# Shaping a minibinder against a peptidase A2 domain protein

The target was a peptidase A2 domain-containing protein from a Planctomycetota bacterium, possibly just one domain of it: MLRFPYLSEKLLGPPSPAFPGAKVKFRPLVPLTIRGLGGAWQFSRALLDSGADDSVFPLGTASHLGAIFRPDTGQRVRWRGQLYPLRFGDVELLLTDNIASYRWPALVAFSPAPLAYPLLGYGGCLQFFDVRFRGDDRVVEIESNHAFPGHP

The starting design was a 65-residue helical minibinder: MSVEEKLEKILEKMKKASNVEEARKVMQEFLKLYGEEEDEENKKIMIKYFEKLSKILDEIQAKEQ

Every structure and binding effect here was computed, and however believable, none was measured.

The site on the target combined a helical stretch from Leu59 to Ser63, a loop from Gly66 to Asp72, and a neighbouring surface carrying Tyr84, Pro85, Arg87 and Pro112. The binder faced it with its second and third helices. Each trial changed two binder residues in the best design so far, which we'll call the parent.

## Around the target's Arg87 and Pro85

Trial 1 paired Lys32Glu with Ser54Lys, and predicted binding was far weaker. The binder's Lys32, in helix 2, had only grazed the target's Ser63, while Ser54, in helix 3, had hydrogen-bonded to the target's Arg87. The variant could not be placed reliably, but a long, positive lysine beside an arginine was a plausible source of trouble.

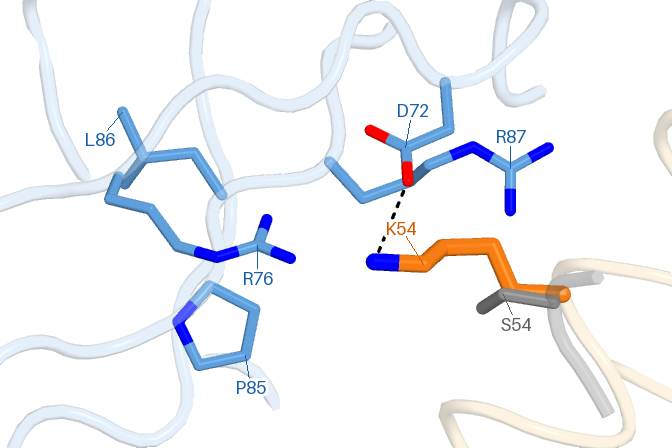
Ser54Lys near the target's Arg87 and Pro85, with the old side chain gray, the new one orange and target residues blue. Dashes in these pictures mark polar contacts in a single prediction; the text follows the consensus of the predictions, so the two can differ.

In trial 2, Ile47Glu and Ser54Val were predicted to diminish binding greatly. Ile47, in helix 3, had rested against the target's Tyr84, Pro85 and Pro112, rings that suit a hydrocarbon side chain. Glutamate brought them a charge, and valine had no hydroxyl for the target's Arg87. With no dependable pose, either could have been responsible.

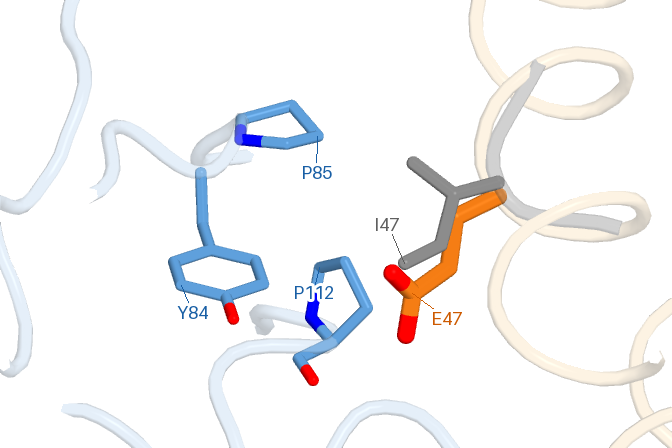
Ile47Glu laid onto the parent's pose, beside the target's Tyr84, Pro85 and Pro112.

Trial 3 introduced Glu51His and Asp58His, both in helix 3, and the modelled interaction got much weaker. Glu51 had touched the target's Pro85. Asp58 had formed a salt bridge with the target's Arg87 and a hydrogen bond to the backbone of its Asp72, despite their like charges. The new arrangement was uncertain, but histidine could not have supplied that negative charge.

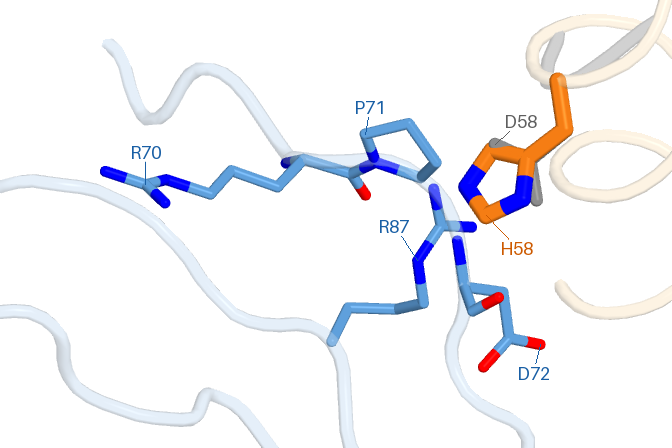
Asp58His laid onto the parent's pose, near the target's Asp72 and Arg87.

With Lys9Ala and Ile60Val in trial 4, predicted affinity was essentially unchanged. Neither position, in binder helices 1 and 3, kept up contact with the target before or after. The starting design remained the parent.

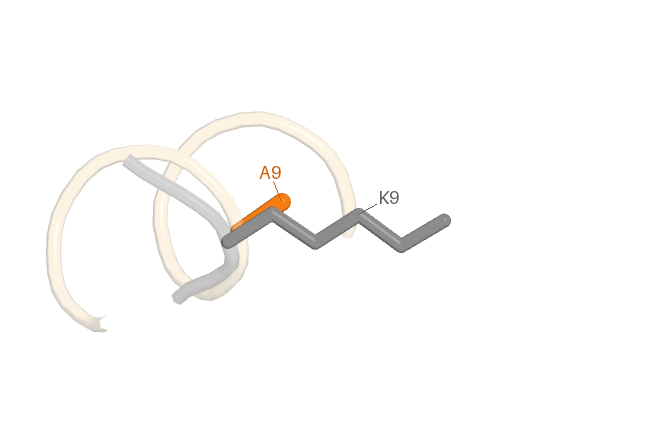
Lys9Ala, with no target residue close enough to draw.

Trial 5 combined Arg24Gln with Asp58Pro and was predicted to weaken binding sharply. Gln24, in helix 2, still met the target's Ile68 and added a hydrogen bond to its Phe69 backbone. Pro58 lay against the target's Asp72 without the old hydrogen bond or salt bridge. Elsewhere, the binder's Gln61 reached the target's Pro71, while Ile47 left its Tyr84. The lost polar contacts, and proline's tendency to disrupt helices, probably outweighed the gains.

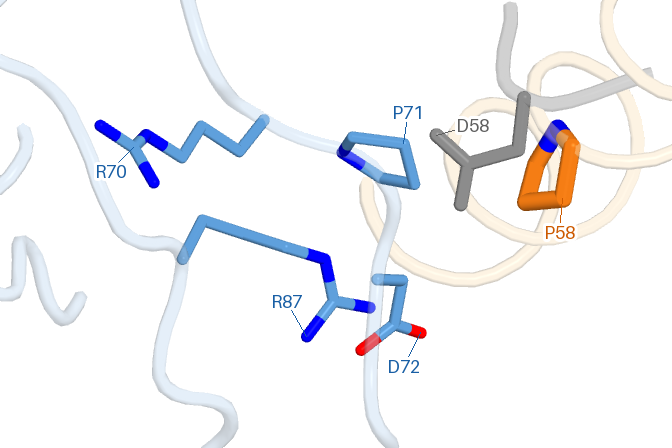
Asp58Pro beside the target's Asp72 and Arg87.

Trial 6 tried Arg24Lys and Ser54Thr, and predicted affinity was much lower. Lys24 still touched the target's Ile68, and Thr54 kept the hydrogen bond to its Arg87 while also pressing against it. These contacts did not explain so large a loss.

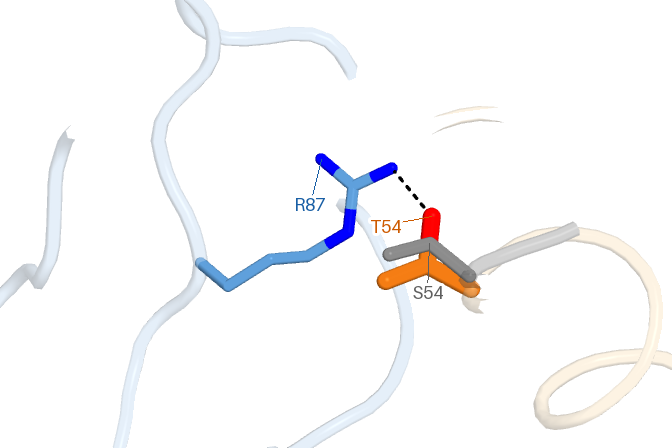
Ser54Thr next to the target's Arg87.

## The target's Leu59 and Phe69 patch

Leu31Tyr and Glu51Gly, in trial 7, were predicted to weaken binding severely. Leu31, in helix 2, had nestled among the target's Leu59, Ala62, Ser63 and Phe69. No trustworthy pose emerged. Tyrosine may have been too bulky there, while glycine removed the side chain facing the target's Pro85 and may have loosened helix 3.

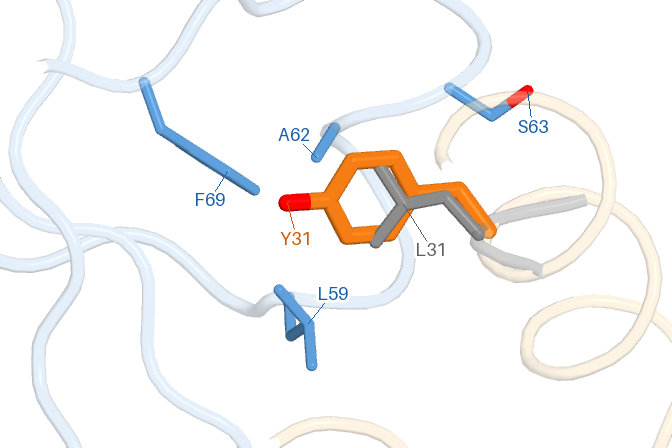
Leu31Tyr laid onto the parent's pose, among the target's Leu59, Ala62, Ser63 and Phe69.

Trial 8 made Gly35Asn and Phe50Val, and predicted binding was far weaker. Gly35, in helix 2, had just brushed the target's Gly60. Phe50, in helix 3, had spanned the target's Leu59, Phe69, Pro85 and Arg87. The variant's placement was unreliable, but valine was probably too short to cover that surface, and asparagine may have lacked room.

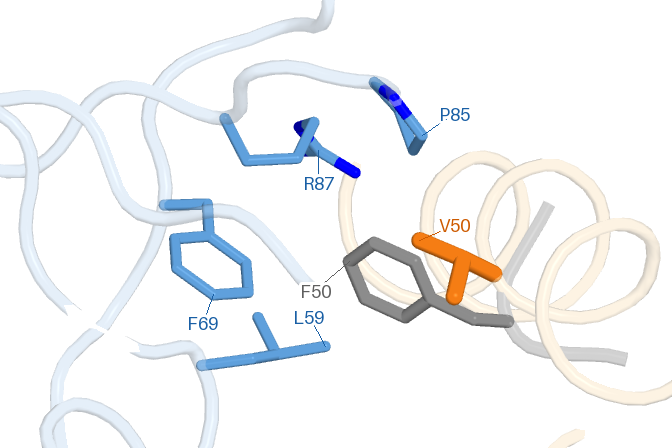
Phe50Val near the target's Leu59, Phe69, Pro85 and Arg87.

## The rim from the target's Gly60 to Pro71

In trial 9, Arg24Asn and Gln61Arg were predicted to boost binding. Asn24 maintained the contact with the target's Ile68. Near the end of helix 3, Gln61 had scarcely reached the target's Phe69, whereas Arg61 hydrogen-bonded to that residue's backbone and lay along its Pro71. Arginine's reach may have helped, despite the like charge of the target's Arg87 nearby, though the effects of the two changes were not separated. This design became the parent.

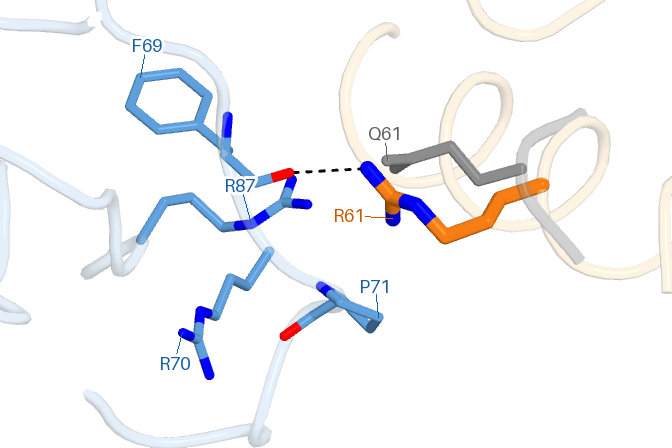
Gln61Arg beside the target's Phe69, Pro71 and Arg87.

Trial 10 brought Gln28His and Gly35Ala into helix 2, and the modelled interaction got stronger. Like glutamine, His28 touched the target's Gly66 and hydrogen-bonded to its Ala67 backbone, but it also settled against Ala67. Ala35 made fuller contact with the target's Gly60, and alanine generally favors a helix more than glycine does. The snugger fit apparently offset a lost salt bridge between the binder's Glu51 and the target's Arg76. Both changes were carried forward.

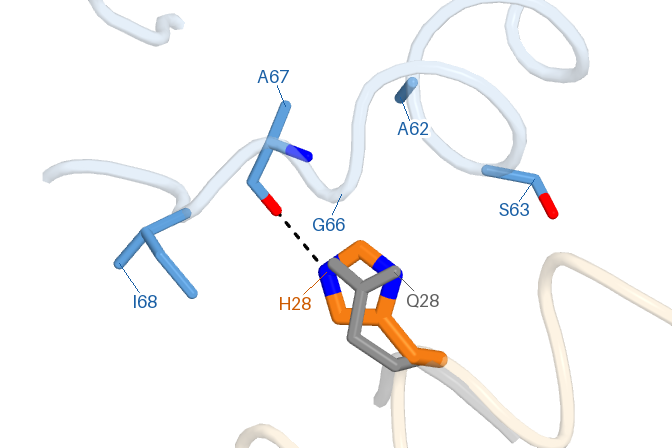
Gln28His beside the target's Gly66 and Ala67.

For Ser18Lys and Ile60Val in trial 11, predicted binding was about the same. The binder's loop position 18, like its position 60, had no lasting target contact with either side chain. Neither change was kept.

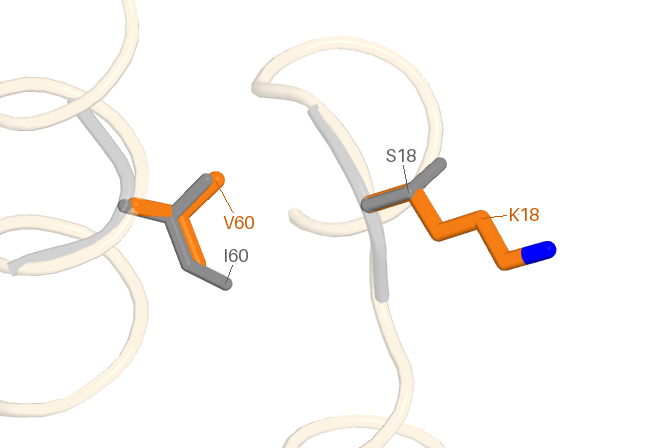
Ser18Lys and Ile60Val, with no target residue close enough to draw.

Trial 12 tested His28Gln with Ala35Ser, and predicted affinity hardly moved. Gln28 gave up the snug fit against the target's Ala67 but retained the hydrogen bond and the contact with its Gly66. Ser35 still met the target's Gly60, and the binder's Ser54 now leaned on the target's Arg87. Histidine therefore seemed dispensable, at least alongside a small side chain at 35. The parent stayed.

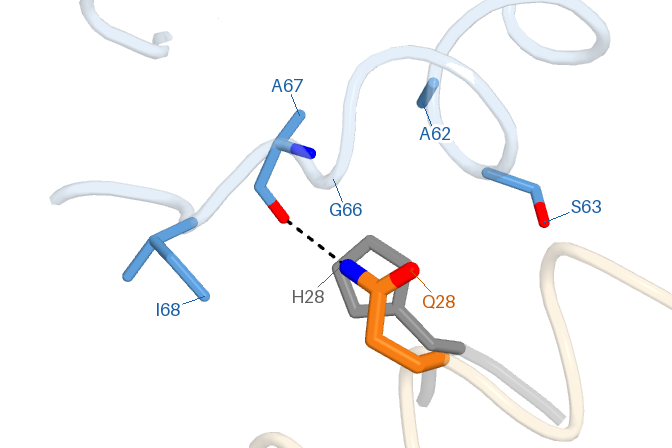
His28Gln beside the target's Gly66 and Ala67.

## From the target's Pro112 across to Phe69

Trial 13 joined Ile47Glu to Arg61Ile, and predicted affinity was lower. Glu47 held on to the target's Pro112 but lost its Tyr84 and Pro85. Ile61 could not make arginine's backbone hydrogen bond and only skimmed the target's Phe69 and Pro71. Either loss could have contributed.

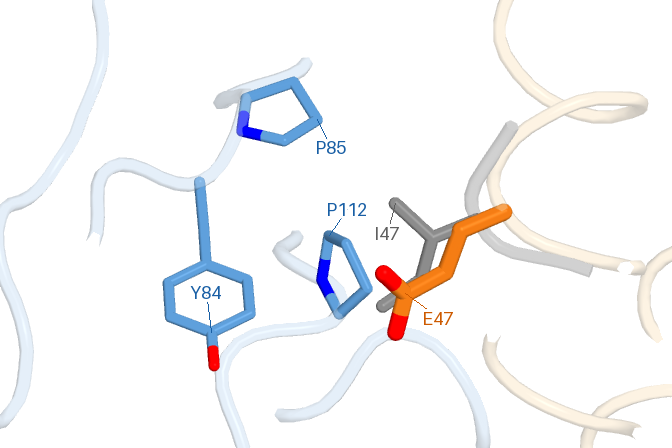
Ile47Glu near the target's Tyr84, Pro85 and Pro112.

Leu31Asp and Ile47Lys, in trial 14, were predicted to diminish binding drastically. Both put charges where hydrocarbon had been, with position 31 facing the target's Leu59 and Phe69, and position 47 its Tyr84 and prolines. No credible pose was found, which fitted the expected cost of shielding charges from water.

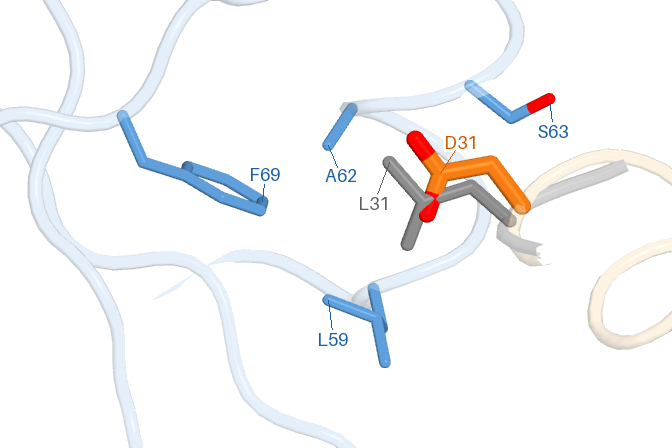
Leu31Asp laid onto the parent's pose, among the target's Leu59, Ala62, Ser63 and Phe69.

With Tyr34Met and Phe50Tyr in trial 15, the modelled interaction got much weaker. Tyr34, in helix 2, had covered the target's Leu59 and Pro112, but methionine only grazed Pro112. Of Phe50's partners, Tyr50 kept just the target's Pro85. The binder's His28, Leu31 and Glu51 also lost contact with the target's Ala67, Ser63 and Pro85, respectively. Losing one ring or adding a hydroxyl to the other seemed to have shifted the whole interface.

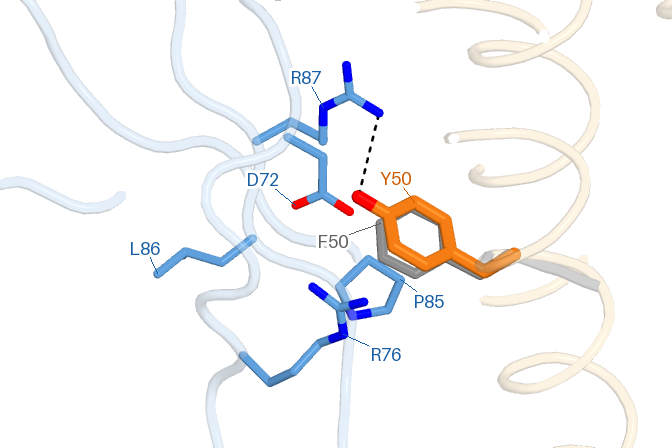
Phe50Tyr with the old binder laid onto the new pose, near the target's Pro85 and Arg87.

Trial 16 made His28Thr and Ile47Phe, and predicted binding was far weaker. The variant could not be positioned with any certainty. Threonine may have been too short to reach the target's Ala67 backbone, and phenylalanine, although nonpolar, may have been too large for the space beside its Tyr84, Pro85 and Pro112.

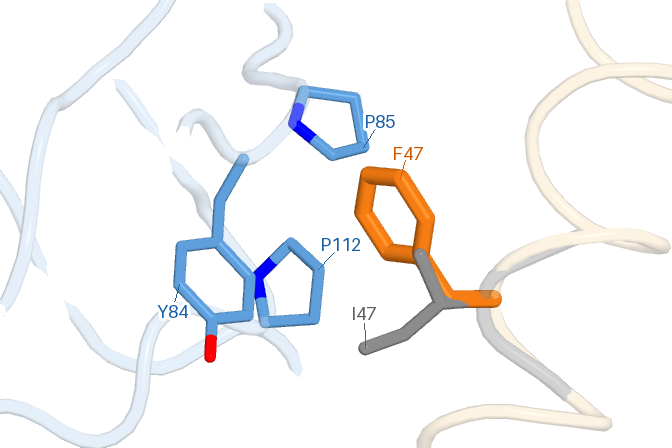
Ile47Phe laid onto the parent's pose, beside the target's Tyr84, Pro85 and Pro112.

In trial 17, His28Met and Leu31Met were predicted to weaken binding greatly. Met31 touched the same target residues as leucine. Met28 kept the target's Gly66 and made a backbone hydrogen bond to its Ser63, but lost both the bond and the close fit to its Ala67. That loss may have mattered, as may methionine's greater flexibility at 31.

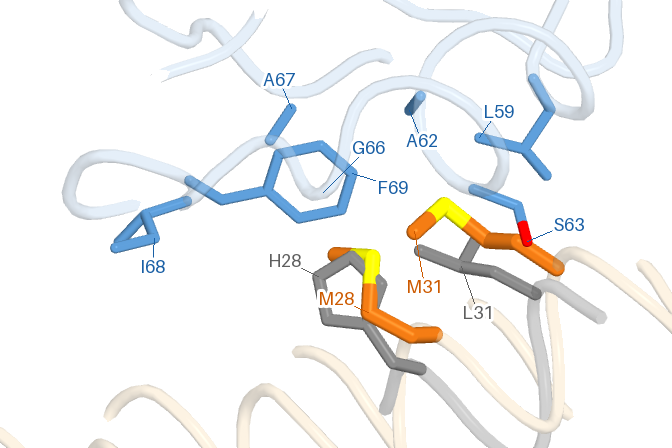
Leu31Met and His28Met along the target's Leu59, Ser63, Gly66, Ala67 and Phe69.

Trial 18 paired Tyr34Phe with Arg61Ile, and predicted affinity stayed roughly level. Phe34 preserved the contacts with the target's Leu59 and Pro112, suggesting that the ring mattered more than the hydroxyl. Ile61 again lost the hydrogen bond and only skimmed the target's Phe69 and Pro71, while the binder's Ser54 moved against the target's Arg87. Unless something compensated, Arg61 was not essential, which pointed toward Glu47 as the problem in trial 13. The parent was retained.

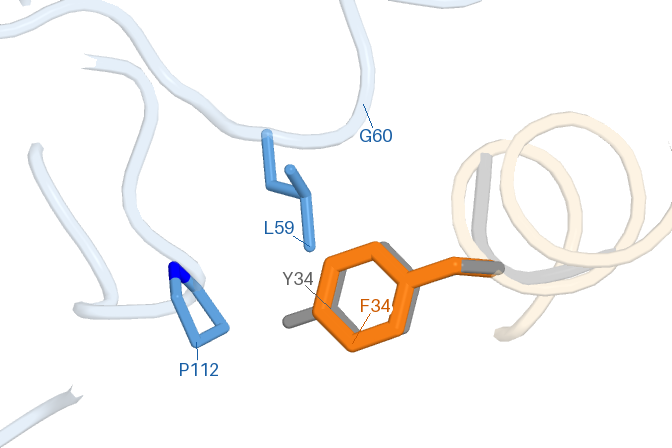
Tyr34Phe beside the target's Leu59, Gly60 and Pro112.

Trial 19 combined Asn24Arg with Ile47Glu, and predicted affinity was much lower. Arg24 still met the target's Ile68, and Glu47 touched its Tyr84 and Pro112 but lost Pro85. The binder's His28 slid to the target's Ser63, abandoning Gly66 and Ala67, hydrogen bond included. Glutamate at 47 had accompanied a predicted loss every time, though never as the sole change.

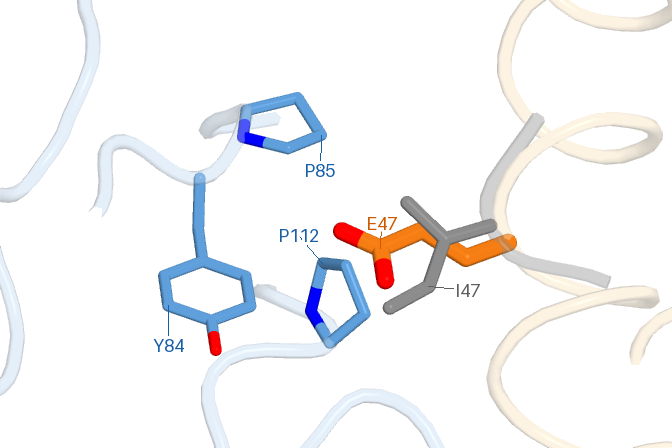
Ile47Glu against the target's Tyr84 and Pro112, with Pro85 nearby.

## What this surface wants

The best design came from trial 10 and carried Arg24Asn, Gln28His, Gly35Ala and Gln61Arg. Its interface was modelled with confidence, and its predicted binding was stronger than that of the starting design.

Final sequence: MSVEEKLEKILEKMKKASNVEEANKVMHEFLKLYAEEEDEENKKIMIKYFEKLSKILDEIRAKEQ

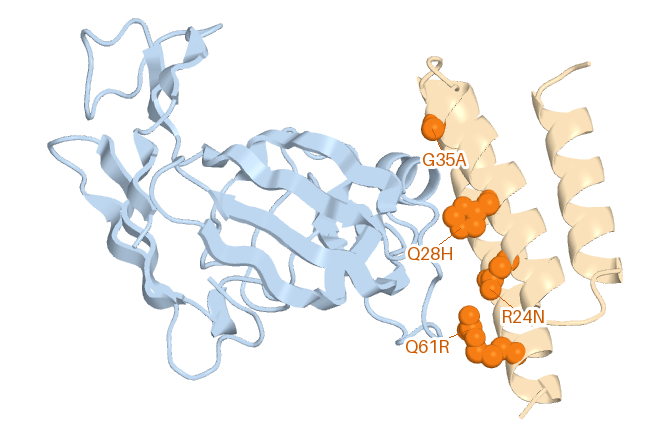
The final complex, with the target pale blue, the binder pale orange and the side chains that differ from the start as orange spheres.

Because changes came in pairs, single-position preferences remain inferences. The predictions favored a closely fitted nonpolar centre on the binder: Leu31 and Phe50 over the target's Leu59 and Phe69, Ile47 against its Tyr84 and prolines, and tyrosine or phenylalanine at 34. The binder's Met27 also lay on the target's Phe69 but was never varied.

Around that centre, they favored histidine or glutamine at binder position 28 to bond with the target's Ala67 backbone, alanine or serine at 35, and Ser54 and Asp58 facing the target's Arg87. Glu51 beside the target's Pro85 was never replaced without a predicted loss. Asn24 and Arg61 were favored as a pair, although 61 appeared more forgiving.

The predictions argued against charges at binder positions 31 and 47, proline or glycine at the helix 3 contacts, and even modest reshaping at 31, 47, 50 or 54.